Client: The target is an N-acetyltransferase domain-containing protein from Sphingomonadaceae: MSRTRVEIVRASPAHVGRIASRMRQVDRMECAAFGHGAKDALRRGLIESCEAWTAKIDDVPVAMFGCVTVSAIEGEGRPWFLGTDAVYRRGADMLRIGPVIIDKMLDSRRELRNLVASGNGRAIRLLERWGFTVEEGEQMIGGLAFREFWMKRDV

The starting nanobody, numbered sequentially along its chain, is: QVQLQESGGGLVQPGGSLRLSCAASGSISNLLQMGWYRQAPGKQREQVATITSGGSTHYADSVKGRFTISRDNAKNTVYLQMNSLKPEDTAVYYCNALKLIGLFYVEESWGQGTQVTVSS

Here is the predicted structure of the unmutated complex.
């Protein structure tokens, strides 16, 4: 049983290299489908996000995540998460922390919506446990099958 | 915005061939992918073939070996060469383009469609 805690801090450029070098293969494939290397995806996420965070275990960055607000009139956010196997070994912590982060993303938005690779089974299970709807339909983007996921704010 | 213009549809006998074209214009920087969907009467629209900006292709199982997607970068045009056509290929074919506008976020554009009819 681990005695270390998962620490959530504001994301910074200093976190990019460690996460990118250890990124899960399926997360790398999602990045590549959209034309990004792992470092470029993390830097783009950091620059474009209104909010971005880094998960650390023993002071080591193990995942970066955030939300991009689309310039649509609908108040829509595009949540993203790029992580290592280390953070996925902490499933209980992810289940505990995720709702807090999602509530924060919805504080200023009406809807969260994005894409997840059909083969990213662990991410899909977490999204469903967090209350997202994950659509059955698939779309091929960049040679990879994706499913849409979404959550709307209760009025 | 990306505008898409299809051409090349028509009536053809089983076993025949057609070549569809889709010219992209407008704000065409950062196009990630172009492709073809089709929709037969009473059926859901399905993805038929895609080609990425890097040249990678994907095909639906029902058309593999018979259809070939290709690209002319100078003309910003994609083609769908459809060989060995069958009555079940009868559908409206739609050109589709995905423009990258953010991390994991694309703007989708659609053509108005071109009818392909394979009669026997």
């Amino acid at each position: 049983m681990s005695r270390t805690r998962v620490e959530i801090v504001r994301a910074s450029p200093a976190h990019v290299g460690r996460i990118a070098s250890r990124m899960r293969q399926v997360d790398r494939m999602e990045c590549a489908a959209f034309g990004h290397g792992a470092k470029d995806a993390l830097r783009r996420g950091l620059i474009e996000s209104c909010e971005a965070w880094t998960a650390k275990i023993d002071d080591v960055p193990v995942a970066m995540f955030g939300c991009v607000t689309v310039s649509a009139i609908e108040g829509e956010g595009r949540p993203w998460f790029l992580g290592t196997d280390a953070v996925y070994r902490r499933g209980a912590d992810m289940l505990r922390i995720g709702p807090v982060i999602i509530d924060k993303m919805l504080d200023s938005r009406r809807e969260l919506r994005n894409l997840v690779a059909s083969g990213n089974g662990r991410a899909i299970r977490l999204l469903e446990r967090w209350g997202f709807t994950v659509e059955e339909g698939e779309q091929m983007i960049g040679g990879l099958a994706f499913r849409e996921f979404w959550m709307k704010r209760d009025v | 915005q990306v505008q898409l213009q299809e051409s090349g549809g028509g009536l053809v006998q089983p076993g025949g061939s057609l070549r569809l074209s889709c010219a992209a214009s407008g704000s065409i920087s950062n196009l990630l992918q172009m492709g073809w969907y089709r929709q037969a009467p009473g059926k859901q629209r399905e993805q038929v073939a895609t080609i990425t900006s890097g040249g990678s292709t994907h095909y639906a199982d029902s058309v593999k070996g018979r259809f070939t997607i290709s690209r002319d970068n100078a003309k910003n045009t994609v083609y769908l060469q459809m060989n060995s056509l069958k009555p079940e290929d009868t559908a409206v074919y739609y050109c589709n383009a995905l423009k990258l506008i953010g991390l994991f976020y694309v703007e989708e554009s659609w053509g108005q469609g071109t009818q392909v009819t394979v009669s026997s």

Consultant: All structures and binding changes here are computed predictions, unconfirmed by measurement.

Client: What does L103F do in the binder's CDR3?

Consultant: Predicted binding is reduced. L103 rests against target A41 and W80, with a backbone hydrogen bond to E48. Phenylalanine keeps these and adds target H36, R44, G45 and L82, but binder L100 loses target F34. The bulkier ring may unsettle the loop.

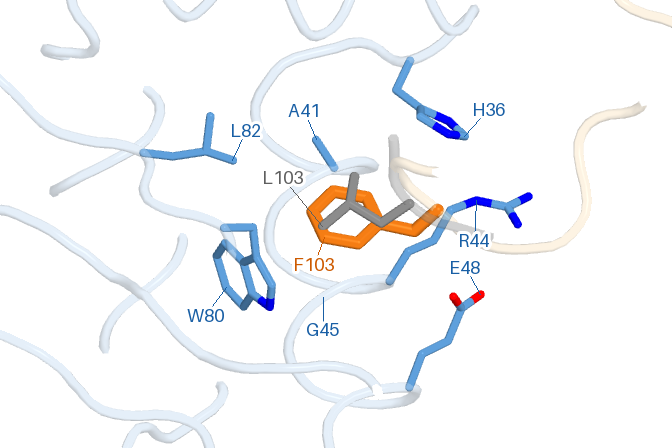
L103F near target A41, R44 and W80, with the old side chain gray, the new one orange and target residues blue. Here and below, any dashes link polar atoms that lie close in one sampled model; the text goes by what most predictions agree on, which may be fewer bonds.

Client: And L98N/L103D, both in CDR3?

Consultant: The pair is expected to hurt badly. The leucines cover target I141, A41 and W80, and the mutant has no reliable pose. Polar replacements probably suit these greasy surfaces poorly, though neither mutation can be blamed alone.

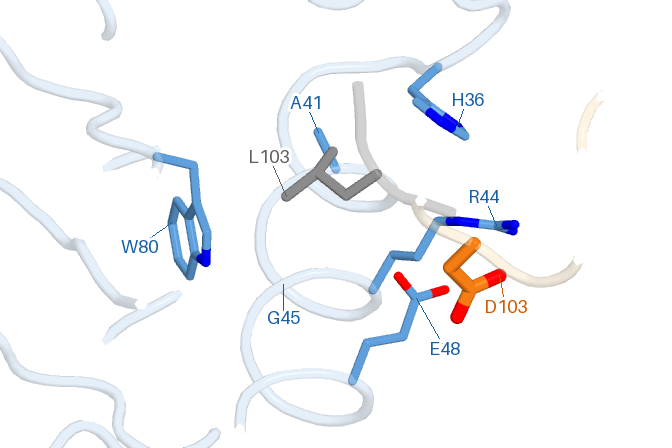
L103D near target A41, E48 and W80, with the mutant overlaid on the earlier design's pose.

Client: What about F104Y, next along the loop?

Consultant: It is predicted to be harmful. F104 nestles among target E30, C31, F34, W80 and L82, a largely hydrophobic pocket. The mutant cannot be placed with confidence, but the added hydroxyl may be costly to bury there.

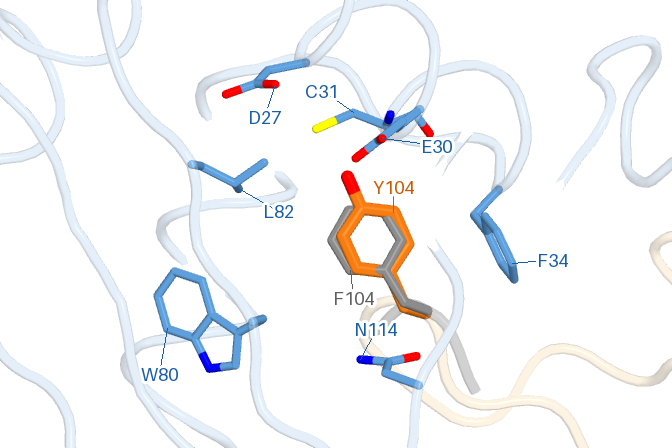
F104Y among target E30, C31, F34, W80 and L82.

Client: How does H58Y fare in CDR2?

Consultant: Predicted binding is greatly improved, and this becomes the working design. Both histidine and tyrosine lie against target M140, so the partner is the same. Methionine associates well with aromatic rings, and tyrosine's larger, less polar face plausibly covers it better.

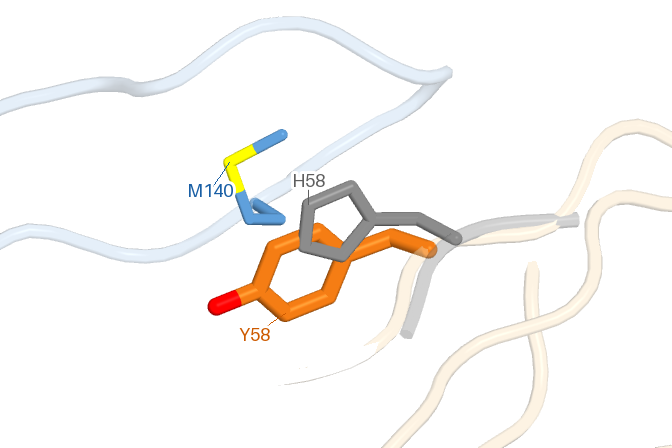
H58Y beside target M140.

Client: With Y58 in place, what does L103F do?

Consultant: It is again expected to hurt. The ring keeps leucine's partners and also reaches target H36, R44 and G45, while binder T52 loses target G142. Extra local contact may come at the expense of fit elsewhere.

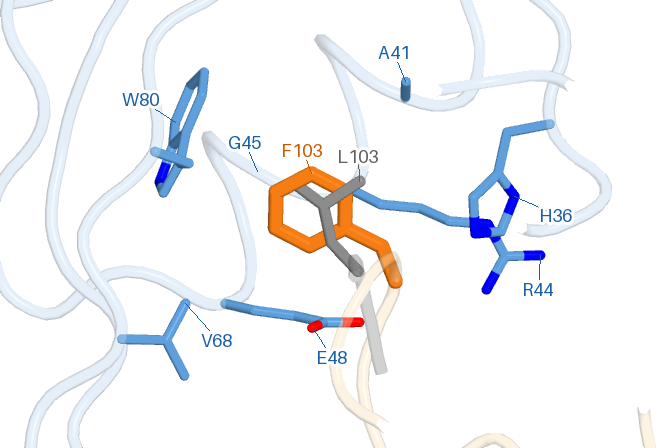
L103F near target H36, A41, R44 and W80.

Client: What happens with Y58D?

Consultant: Predicted binding is sharply reduced, and no dependable pose emerges. Aspartate is short and charged, so it is probably a poor substitute for the ring covering target M140.

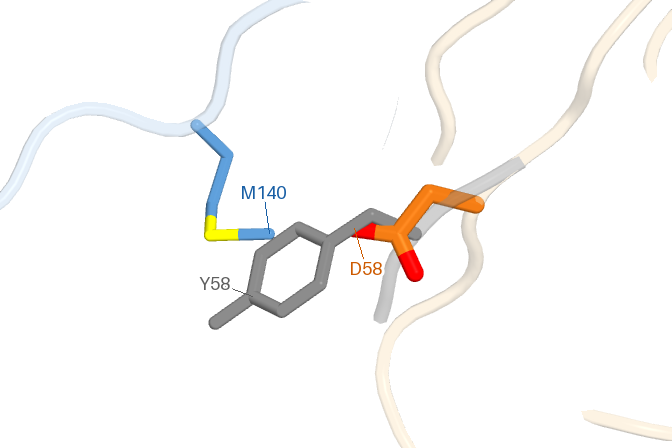
Y58D beside target M140.

Client: And Y105G, in CDR3?

Consultant: This is predicted to be helpful and joins the working design. Y105 leans on target V70 and R78. Glycine gives up that packing but makes a backbone hydrogen bond to target N114. Binder I101 now reaches V70, while binder T52 slips off target G142. Glycine's small size and flexibility may let the loop settle differently.

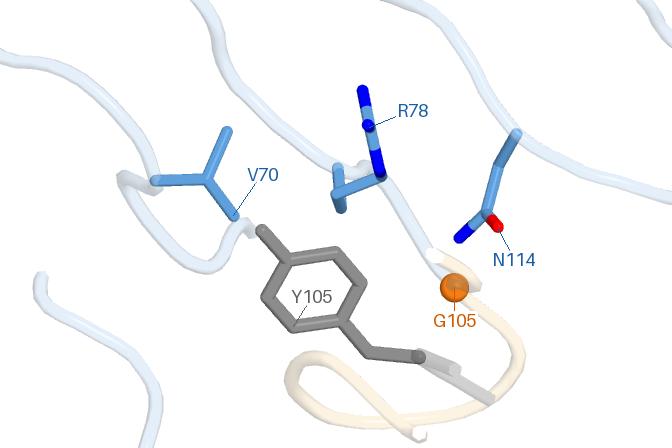
Y105G near target V70, R78 and N114.

Client: How does F104Y do next to that glycine?

Consultant: It is expected to hurt severely. Tyrosine still sits against target C31, F34, W80 and L82, but loses E30. Since the only chemical difference is a hydroxyl, the pocket seems to lack room or a good partner for that group.

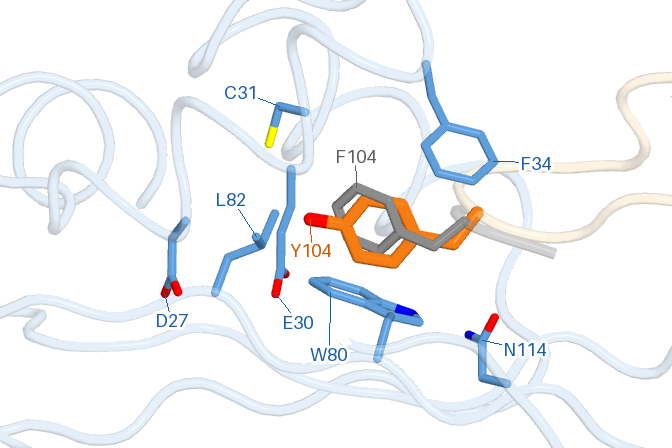
F104Y among target E30, C31, F34 and W80.

Client: And L103F in this version of the loop?

Consultant: Once more, predicted binding is reduced. Beyond leucine's target partners A41 and W80, the mutant touches H36, R44, G45 and V68 and has a backbone hydrogen bond to E48. However, binder F104 loses W80. In each background, this ring comes with a lost contact elsewhere, which suggests it is too bulky.

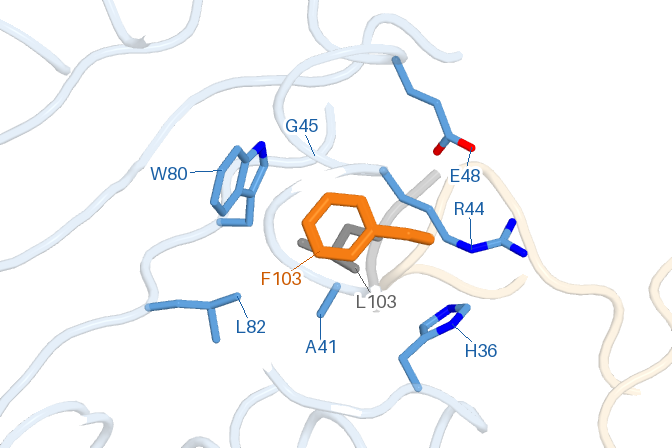
L103F near target H36, A41, E48 and W80.

Client: What does L98S do?

Consultant: It is predicted to be very harmful. L98 lies against target Q139 and I141, and the serine mutant has no trustworthy pose. A small polar side chain would likely leave I141 without its hydrophobic partner.

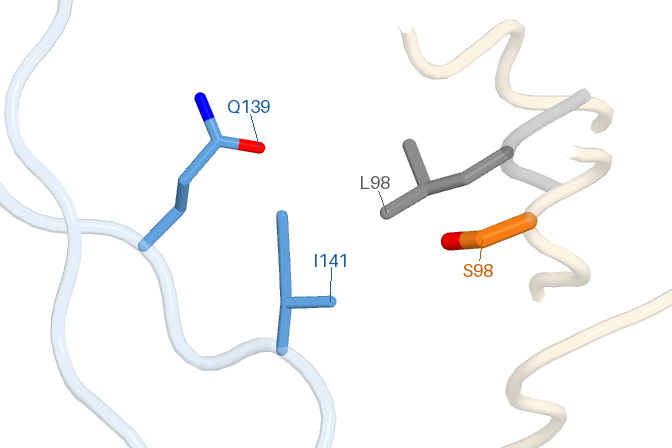
L98S beside target Q139 and I141.

Client: What about L32R/Y58G, in CDR1 and CDR2?

Consultant: Predicted binding is heavily reduced, leaving the pose uncertain. L32 contacts target F34, and Y58 covers target M140. Arginine brings charge to one nonpolar contact and glycine strips the side chain from the other, but their effects cannot be separated.

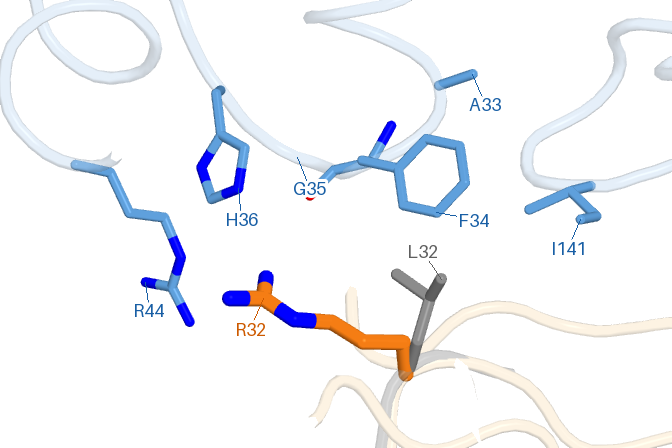
L32R near target F34 and H36, with the mutant overlaid on the earlier design's pose.

Client: And I101S/E108Q, both in CDR3?

Consultant: The pair is expected to help, and both mutations enter the working design. Position 101 trades packing on target V70 for hydrogen bonds to target R78, through both backbone and side chain. Position 108 sheds its charge and keeps its hydrogen bond to target Q139. The R78 bonds are a plausible source of the gain, but neither mutation is assessed alone.

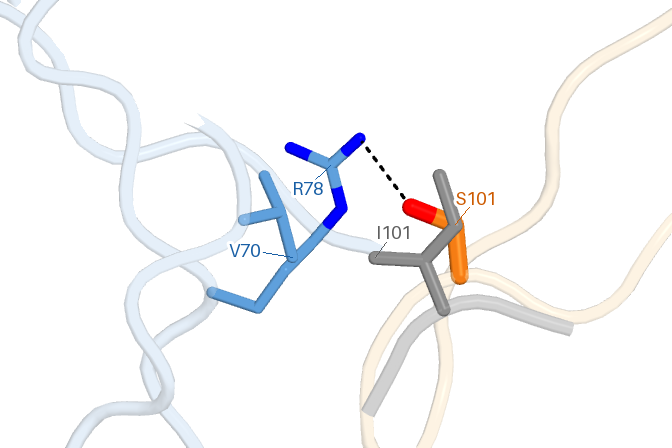
I101S beside target V70 and R78.

Client: How does L98F fare?

Consultant: Predicted binding is reduced. Phenylalanine stays on target I141 but loses leucine's contact with target Q139. Taken with the serine mutant, this suggests the site needs leucine's size and shape as well as its hydrophobicity.

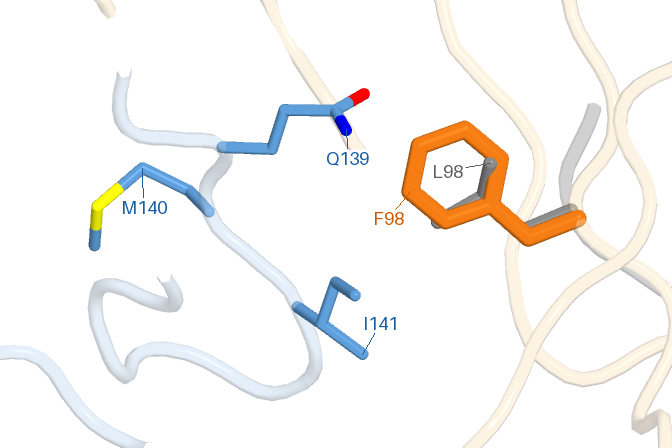
L98F near target Q139, M140 and I141.

Client: What does Y58N do?

Consultant: It is predicted to be strongly harmful. Asparagine still touches target M140, so merely reaching that residue is not enough. A small polar amide presumably cannot match the broad face of tyrosine.

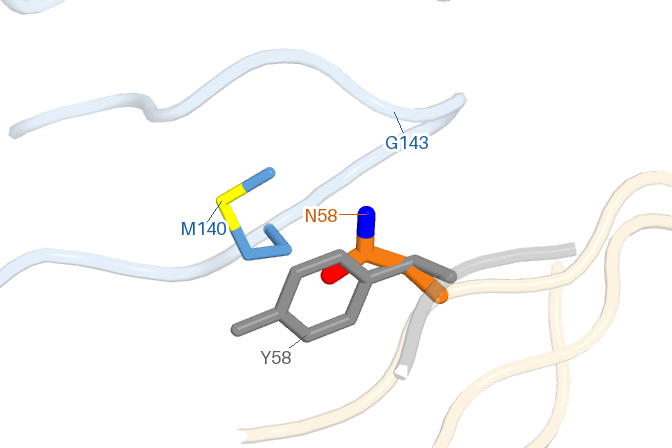
Y58N near target M140 and G143.

Client: And Q33Y/L103V, in CDR1 and CDR3?

Consultant: Together they are expected to hurt a great deal, and the pose is unresolved. Q33 hydrogen-bonds to the target backbone at M140 and G142, which tyrosine may be unable to reproduce. Valine may fall short of target A41 and W80. Either or both could be responsible.

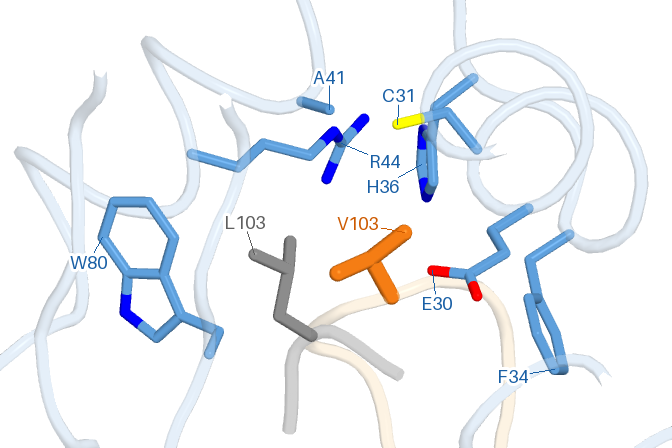
L103V near target F34, A41 and W80.

Client: What happens with F104L?

Consultant: Predicted binding is essentially unchanged, and the working design keeps F104. Of phenylalanine's target partners, leucine retains only F34, and binder G105 loses its bond to target N114. The contacts do not explain why this costs so little. The position apparently tolerates a smaller nonpolar group better than an added hydroxyl.

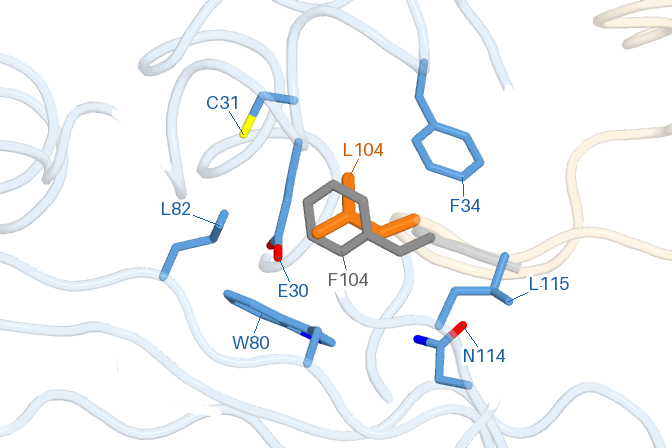
F104L among target C31, F34, W80 and L82.

Client: What about T52G, in CDR2?

Consultant: It is predicted to be harmful. T52 only grazes target G142, and glycine makes no lasting contact. So faint a touch hardly explains the loss; threonine may also help hold CDR2 in shape.

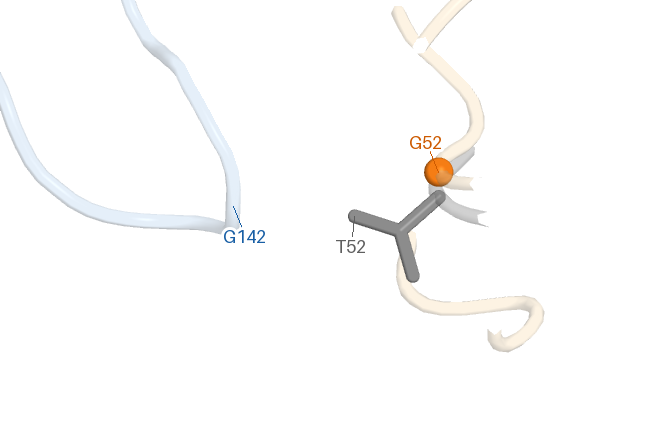
T52G beside target G142.

Client: And Y58Q?

Consultant: Predicted binding is greatly reduced. Glutamine contacts target G143 in place of M140. As with aspartate and asparagine, a polar side chain without a ring seems unable to do tyrosine's job on the methionine.

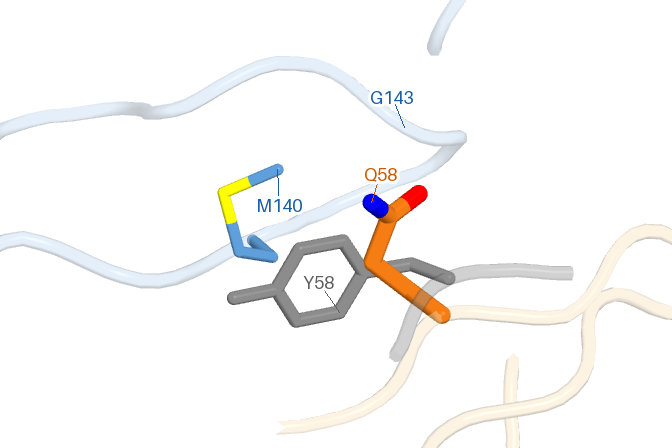
Y58Q near target M140 and G143.

Client: Which design comes out best overall?

Consultant: The working design carrying H58Y/I101S/Y105G/E108Q. Its predicted binding is greatly improved over the start, and its interface is modelled with confidence.

Its sequence is: QVQLQESGGGLVQPGGSLRLSCAASGSISNLLQMGWYRQAPGKQREQVATITSGGSTYYADSVKGRFTISRDNAKNTVYLQMNSLKPEDTAVYYCNALKLSGLFGVEQSWGQGTQVTVSS

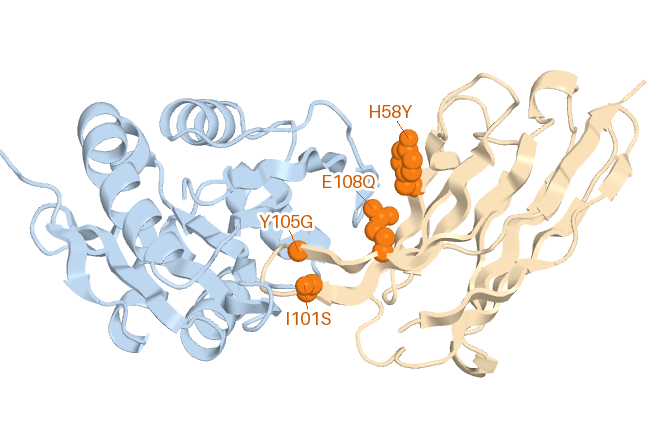
The whole final complex, with the target pale blue, the binder pale orange and side chains that differ from the start as orange spheres.

Client: So what does this target want from a binder?

Consultant: The predictions favor nonpolar side chains of the right size on two target surfaces. Around target M140 and I141, they favor tyrosine at binder position 58 and leucine at 98. Binder Q33 and framework Q47 hydrogen-bond to the target backbone there, while framework Y37 and CDR3 Q108 bond to target Q139. Threonine is preferred to glycine at binder position 52.

Around target F34 and W80, they favor leucine at binder position 103 and phenylalanine or leucine at 104, with binder L32, L100 and V106 also covering F34. Nearby, glycine is favored at binder position 105, where the backbone meets target N114. Binder S101 bonds to target R78, though its predicted benefit is seen only together with Q108.

The predictions argue against aspartate, asparagine or glutamine at binder position 58, serine at 98, phenylalanine at 98 or 103, and tyrosine at 104. Touching more target residues does not by itself improve predicted binding.